# Reading a minibinder's interface with a C15orf40 homolog

The starting design is an 87-residue, four-helix minibinder set against the UPF0235 protein C15orf40 homolog from Endopterygota. It cradles the target's N-terminal helix, while its second and third helices also reach a patch of loops and a helix near the target's C-terminus.

Target sequence: MYITNTYMRRFFQISSSVMSKSKSKKAAAPTTQSPAPNNDPIQADKNGNICIRILAKPGAKNNGITDISTEGVGVQIAAPPSEGEANAELVKYLSKVLQLRKSDVSLGKGSRSRNKIVMVSKGVTTMEAIKELIQKEIES

Starting design: SMEERMVEGFRRMIRSPERPTFIIKLNSLIRDMEEEKEEEGHVSEDFMRLLMLLRKLKSFLVEGTPEALDEAAEVFREIYRMWMASQ

This is the structural model for those sequences.
């Protein structure tokens, strides 16, 4: 009862904060919001899952996202170059960055050595939210 | 009415470029509730109803069609009514 009200209060605080930003932000946004989808490393499949092409670099000291480009999302992985260990660390790291459960994030088919495909389950987030979080991680 | 003002503000926000930012924050809130449930072993019926409503809200916001966003606004109204009933 008390805990439920705490979460409801947080919900309305979030809602009010974002509603205020939507009013002030509307006029300034550059609306060239047509990302060139053909070369985007982040794309939806026909089922609504989101695929992220990853250029993986295992053996790093720390996990990190280096850049986002038409070739993929560059990711340093703090795991040995063993494929199994690098794959597990990549999925764990990205689920944390994207603020999703590990069950929502998996390694997709067609993943090879340094060219990985990470799958995000449909209905849990948007491509725009993913891009925002990836960009924030690059800047940290 | 205050309810209608809140709902209309939400309708406007979820149709703005802020929708992805709201989804990010909503996911964080849902994750915190899921961790609370896991740690406590059991939670109240009201807690579970709120968690269900927040998950439903997220699903509509991620879908993002005009019809889904209309449904999202109604879920927001239900959470508002739940909040008012608890005061």
């Amino acid at each position: 009862m008390y805990i439920t009200n705490t979460y409801m209060r947080r919900f309305f605080q979030i809602s009010s904060s974002v509603m205020s930003k939507s009013k002030s932000k509307k006029a300034a946004a550059p609306t060239t919001q047509s990302p060139a989808p053909n070369n985007d490393p982040i794309q939806a499949d026909k089922n609504g899952n989101i695929c992220i092409r990853i250029l993986a670099k295992p053996g790093a000291k720390n996990n990190g996202i280096t850049d986002i480009s038409t070739e993929g999302v560059g990711v340093q992985i703090a795991a040995p170059p063993s494929e199994g260990e690098a794959n597990a660390e990549l999925v764990k790291y990205l689920s944390k960055v994207l603020q999703l459960r590990k069950s929502d994030v998996s390694l997709g088919k067609g993943s090879r050595s340094r060219n990985k495909i990470v799958m995000v389950s449909k209905g849990v987030t948007t491509m725009e939210a993913i891009k925002e979080l990836i960009q924030k991680e690059i800047e940290s | 009415s205050m309810e209608e003002r809140m709902v209309e503000g939400f309708r406007r926000m979820i149709r703005s470029p802020e929708r992805p930012t709201f989804i990010i924050k909503l996911n964080s809130l849902i994750r915190d509730m899921e961790e609370e449930k896991e740690e406590e072993g059991h939670v109240s019926e009201d807690f579970m109803r709120l968690l269900m409503l927040l998950r439903k809200l997220k699903s509509f916001l991620v879908e993002g069609t005009p019809e889904a966003l209309d449904e999202a606004a109604e879920v927001f109204r239900e959470i508002y009514r739940m909040w008012m009933a608890s005061q």

All structures and binding outcomes here come from computation, not measurement. Each trial alters the reference, the best design so far. Residues belong to the binder unless marked as the target's.

## R31N

R31, in helix 2, rests against target Q99. Is asparagine worth trying here?

Probably, yes: a large gain in binding is predicted. N31 hydrogen-bonds to the backbone of target Q99, and R55 no longer sits near the like-charged target R101. The short amide plausibly suits this loop better. This variant becomes the reference.

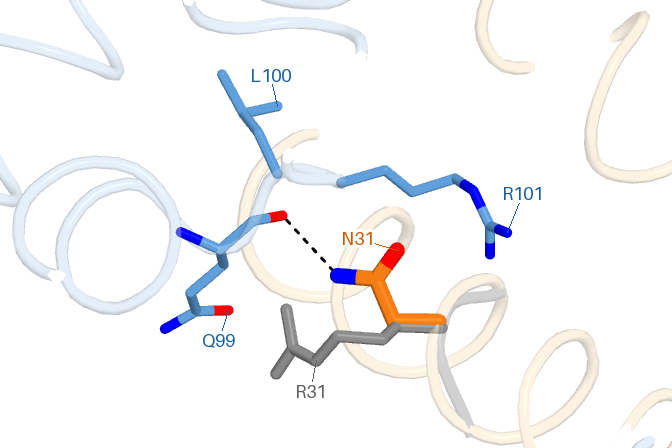
R31N beside target Q99, L100 and R101, with the old side chain gray, the new one orange and target residues blue. Dashes in these pictures mark polar contacts in a single prediction; only those that persist from model to model count as bonds in the text.

## I24M

I24, in helix 2, nestles against target A129, E132 and L133. Is binding diminished with methionine?

Yes, sharply, in the prediction. M24 keeps only target L133, and N27 loses its hydrogen bond to the target. Isoleucine's compact, branched shape probably fits better.

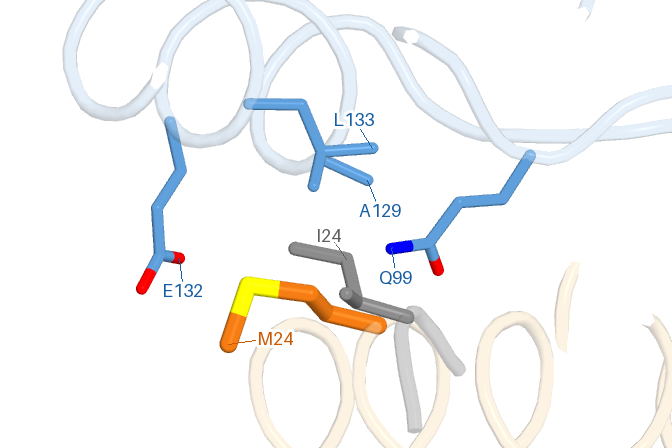
I24M with target Q99, A129, E132 and L133.

## N27V

N27, in helix 2, hydrogen-bonds to the backbone of target V124. Does valine hurt binding?

Yes, predicted binding suffers badly. V27 finds no lasting partner, the binder shifts, and P20 and T21 lose their hold. Valine's side chain cannot hydrogen-bond, which likely removes an anchor.

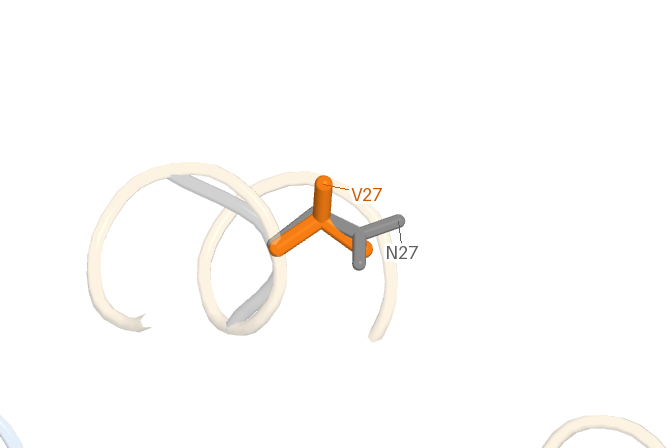
N27V, with the old binder overlaid on the new pose.

## M82W+W83Y

In helix 4, M82 touches target M8, and W83 covers target N5, M8, R9 and F12. How do these swaps alter recognition?

Predicted recognition is about the same. W82 adds target T4, while Y83 keeps only target M8 and F12, so gain and loss may cancel. Neither swap is kept.

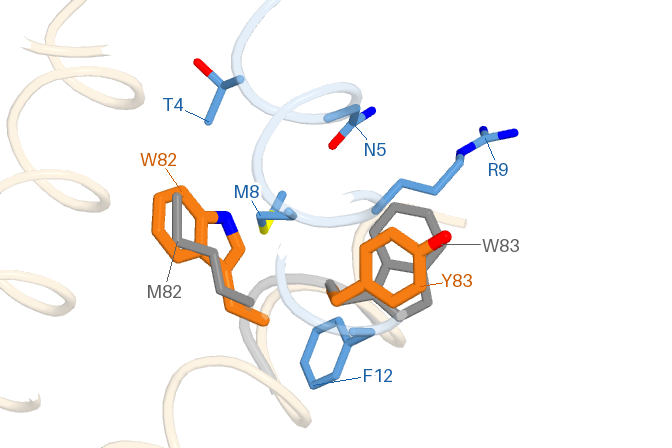
M82W+W83Y with target T4, N5, M8, R9 and F12.

## G9Y+Y80I

G9, in helix 1, grazes target M19; Y80, in helix 4, meets target F12. True or false: this pair strengthens binding?

False; little change is expected, and the reference stays. Y9 lies against target M19 and hydrogen-bonds to its backbone, and I80 still meets target F12. Added contact need not bring a gain.

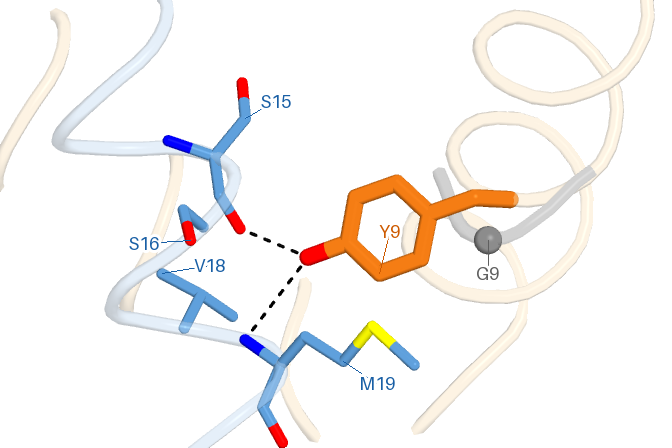
G9Y with target S15, S16, V18 and M19.

## L26F+M33I

In helix 2, L26 touches target F11 and M33 touches target Y7. Are these nonpolar swaps worthwhile?

Probably not; binding is predicted to fall. Both keep their partners, but F22 loses target F11 and F47 loses a backbone hydrogen bond to target T4. The new shapes may disturb their neighbours.

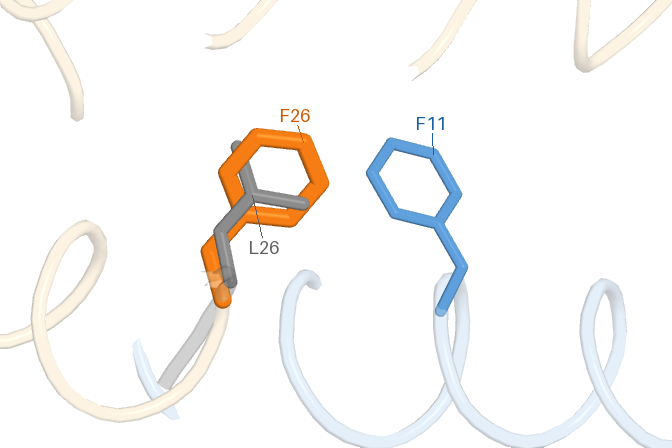
L26F with target F11.

## L26D+D46E

L26 sits against target F11, and D46, in helix 3, against target T4. Is binding diminished in this variant?

Yes, computed binding is weaker. E46 retains its partner, D26 only skims target F11, and N27's hydrogen bond moves from target V124 to target Q99. A charge beside the aromatic ring is a plausible cause, though neither swap is tested alone.

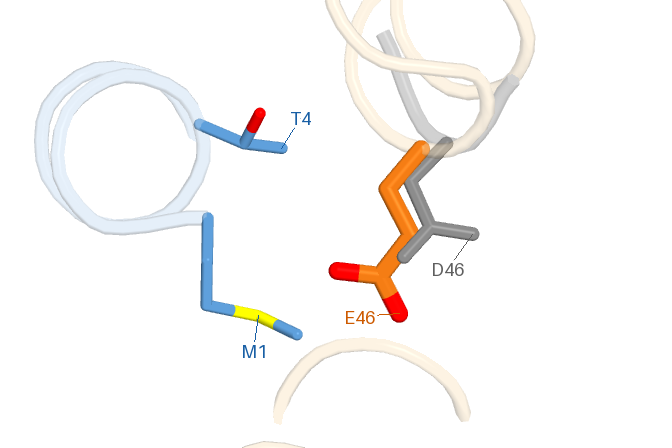
D46E with target M1 and T4.

## K25L+V62Q

K25, in helix 2, lies along target I14 and V18; V62, in helix 3, meets target G123 and T125. Does this pair hurt binding?

Yes, a large loss is predicted. L25 keeps only target I14, Q62 has no stable contact, and P20 leaves the target. Lost nonpolar packing at either position could be responsible.

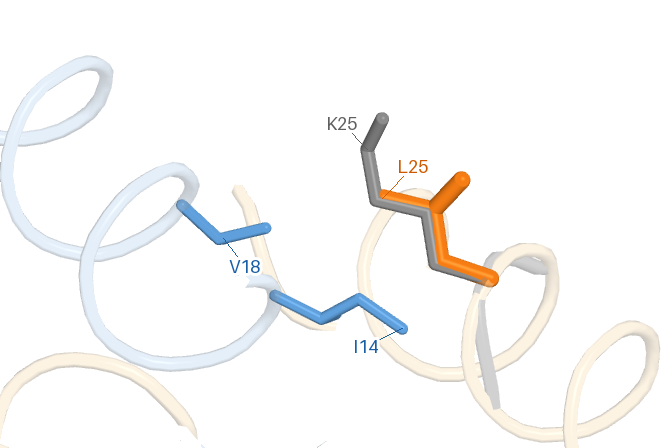
K25L with target I14 and V18, the old binder overlaid on the new pose.

## F10S

F10, in helix 1, only brushes target M19. How does serine alter recognition?

Modelled recognition is essentially unchanged, and the swap is dropped. S10 brushes the same residue, suggesting that the ring contributes little to the interface.

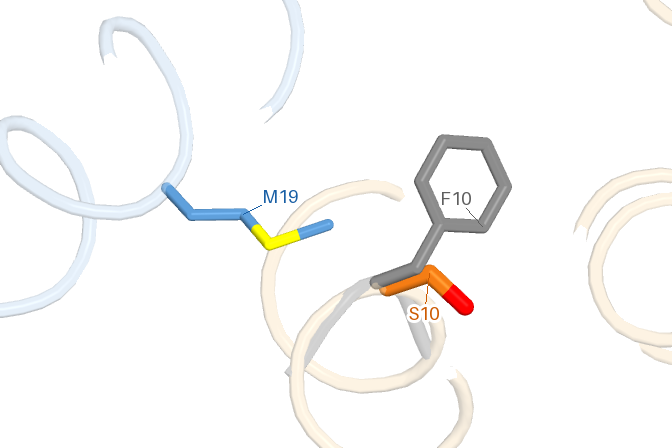
F10S with target M19.

## L26R+L54F

L26 and helix 3's L54 both press on target F11. True or false: these swaps strengthen binding?

False; the prediction is far worse. The binder cannot be placed reliably, so no contacts explain the result. A buried charge, crowding or both may be to blame.

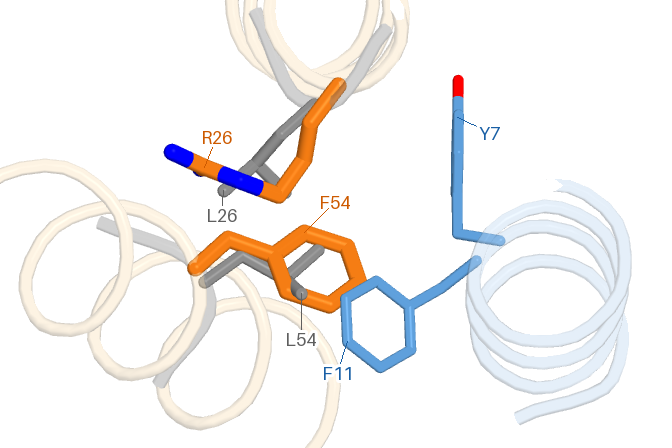
L26R+L54F with target Y7 and F11.

## F10L+L50F

F10 grazes target M19, while L50, in helix 3, contacts target T4, Y7 and M8. Is this pair worth making?

Probably, yes; a gain in binding is predicted. L10 stays peripheral, F50 additionally reaches target F11, and E36 hydrogen-bonds to target Y7. The larger ring may fill nonpolar space, although its effect is not isolated. Both swaps join the reference.

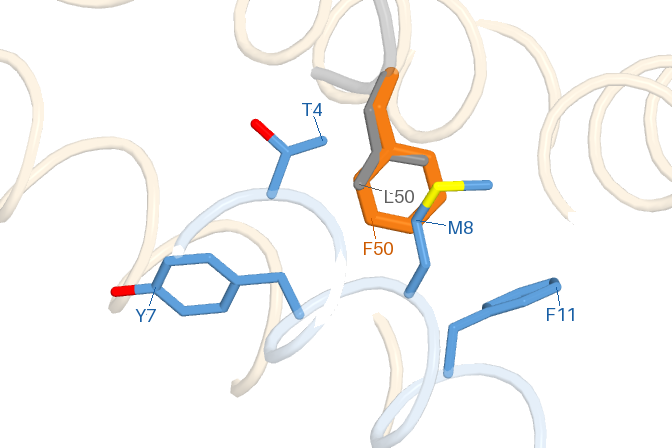
L50F with target T4, Y7, M8 and F11.

## I24K+V62E

I24 contacts target A129, E132 and L133, and V62 contacts target G123 and T125. Is binding diminished when both become charged?

Yes, predicted binding drops steeply. Neither new residue holds a contact, and the binder shifts, detaching P20 and T21. These sites appear to prefer compact nonpolar side chains.

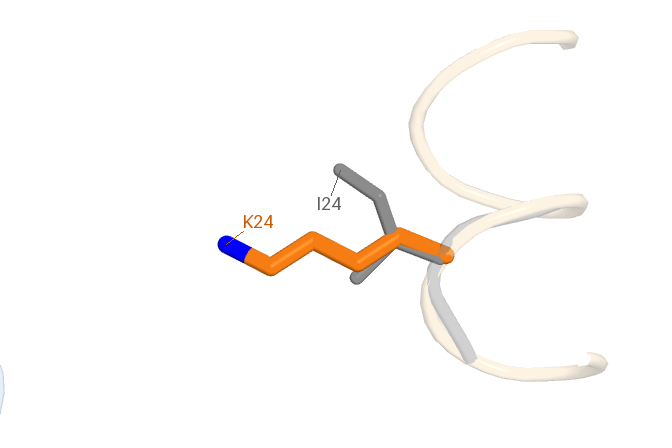
I24K, with the old binder overlaid on the new pose.

## G9V+V62W

G9 skims target M19, and V62 rests on target G123 and T125. Does enlarging both hurt binding?

Yes, severely, by prediction. V9 settles against target M19, but the binder moves and W62 merely grazes target D40, P41 and I42. Tryptophan may be too bulky for valine's site, though G9V could contribute.

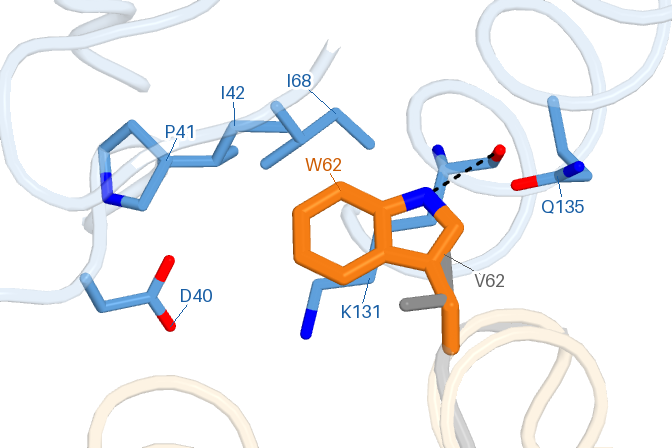
V62W with target D40, P41, I42, I68, K131 and Q135, the old binder overlaid on the new pose.

## P17Q

P17, in the loop before helix 2, has no consistent target partner. How does glutamine alter recognition?

No real change is expected, so the reference stands. Q17 just reaches target P30, probably too lightly to matter.

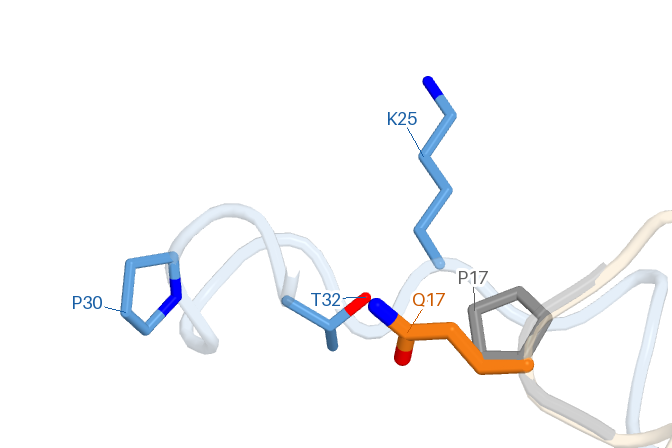
P17Q with target K25, P30 and T32.

## S28R+K58R

S28, in helix 2, lightly touches target R10 and Q99; K58, in helix 3, leans on target V124. True or false: arginines here strengthen binding?

True, predicted binding improves. R28 hydrogen-bonds to target Q99, R58 keeps target V124, and V62 gains target V124 and T126. Arginine's reach may help seat the binder on these loops. The pair shares the credit and enters the reference.

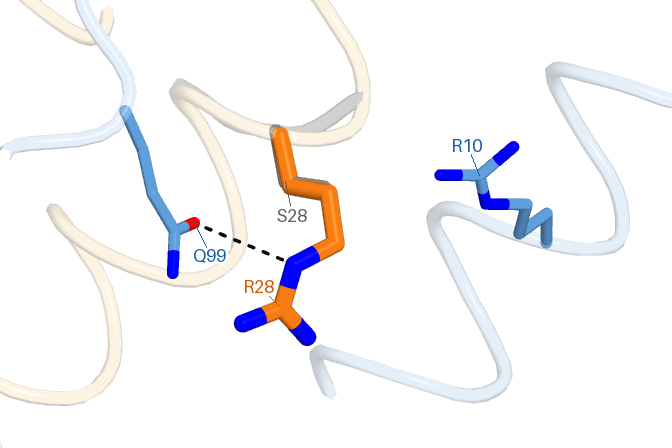
S28R with target R10 and Q99.

## L10M+D32E

L10 brushes target M19, and D32, in helix 2, forms a salt bridge with target R10. Are these swaps worth it?

Not for binding; no change is expected, and neither is kept. M10 grazes target S15 and M19, and E32 preserves the bridge, suggesting that either acid serves.

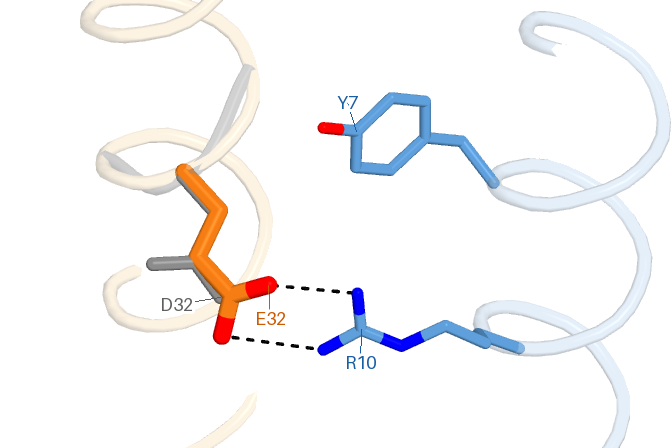
D32E with target Y7 and R10.

## What this target wants

The best design carries F10L+S28R+R31N+L50F+K58R. It is predicted to bind far better than the start, with a confidently modelled interface.

Final design: SMEERMVEGLRRMIRSPERPTFIIKLNRLINDMEEEKEEEGHVSEDFMRFLMLLRKLRSFLVEGTPEALDEAAEVFREIYRMWMASQ

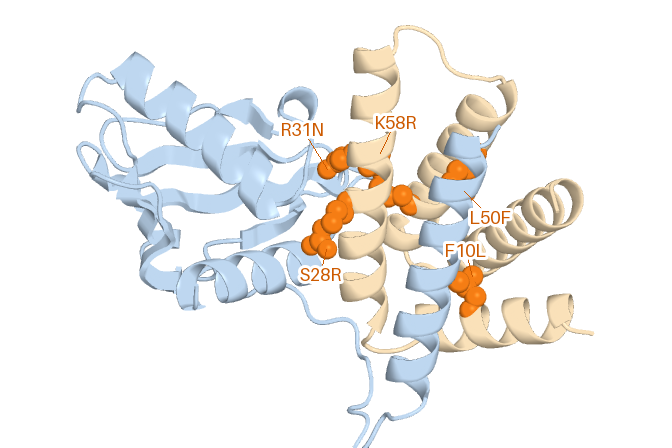
The final complex, with the target pale blue, the binder pale orange and side chains that differ from the start as orange spheres.

Along the target's N-terminal helix, the predictions favor a nonpolar cradle. F22, L26, F50, L54, L57, F76 and I79 surround target F11, while helix 4 covers target M8 and F12. An acid at position 32 pairs with target R10.

At the other patch, they favor compact, branched side chains at I24 and V62, alongside polar groups that hydrogen-bond: T21 to target E132, N27 and N31 to the backbone of the target's loops, and R28 to target Q99.

They argue against valine at 27 and methionine at 24. Judging from paired swaps, they also disfavor charge at 24, charge or extra bulk at 26, and polar or large residues at 62. Peripheral positions 10 and 17 appear to tolerate change.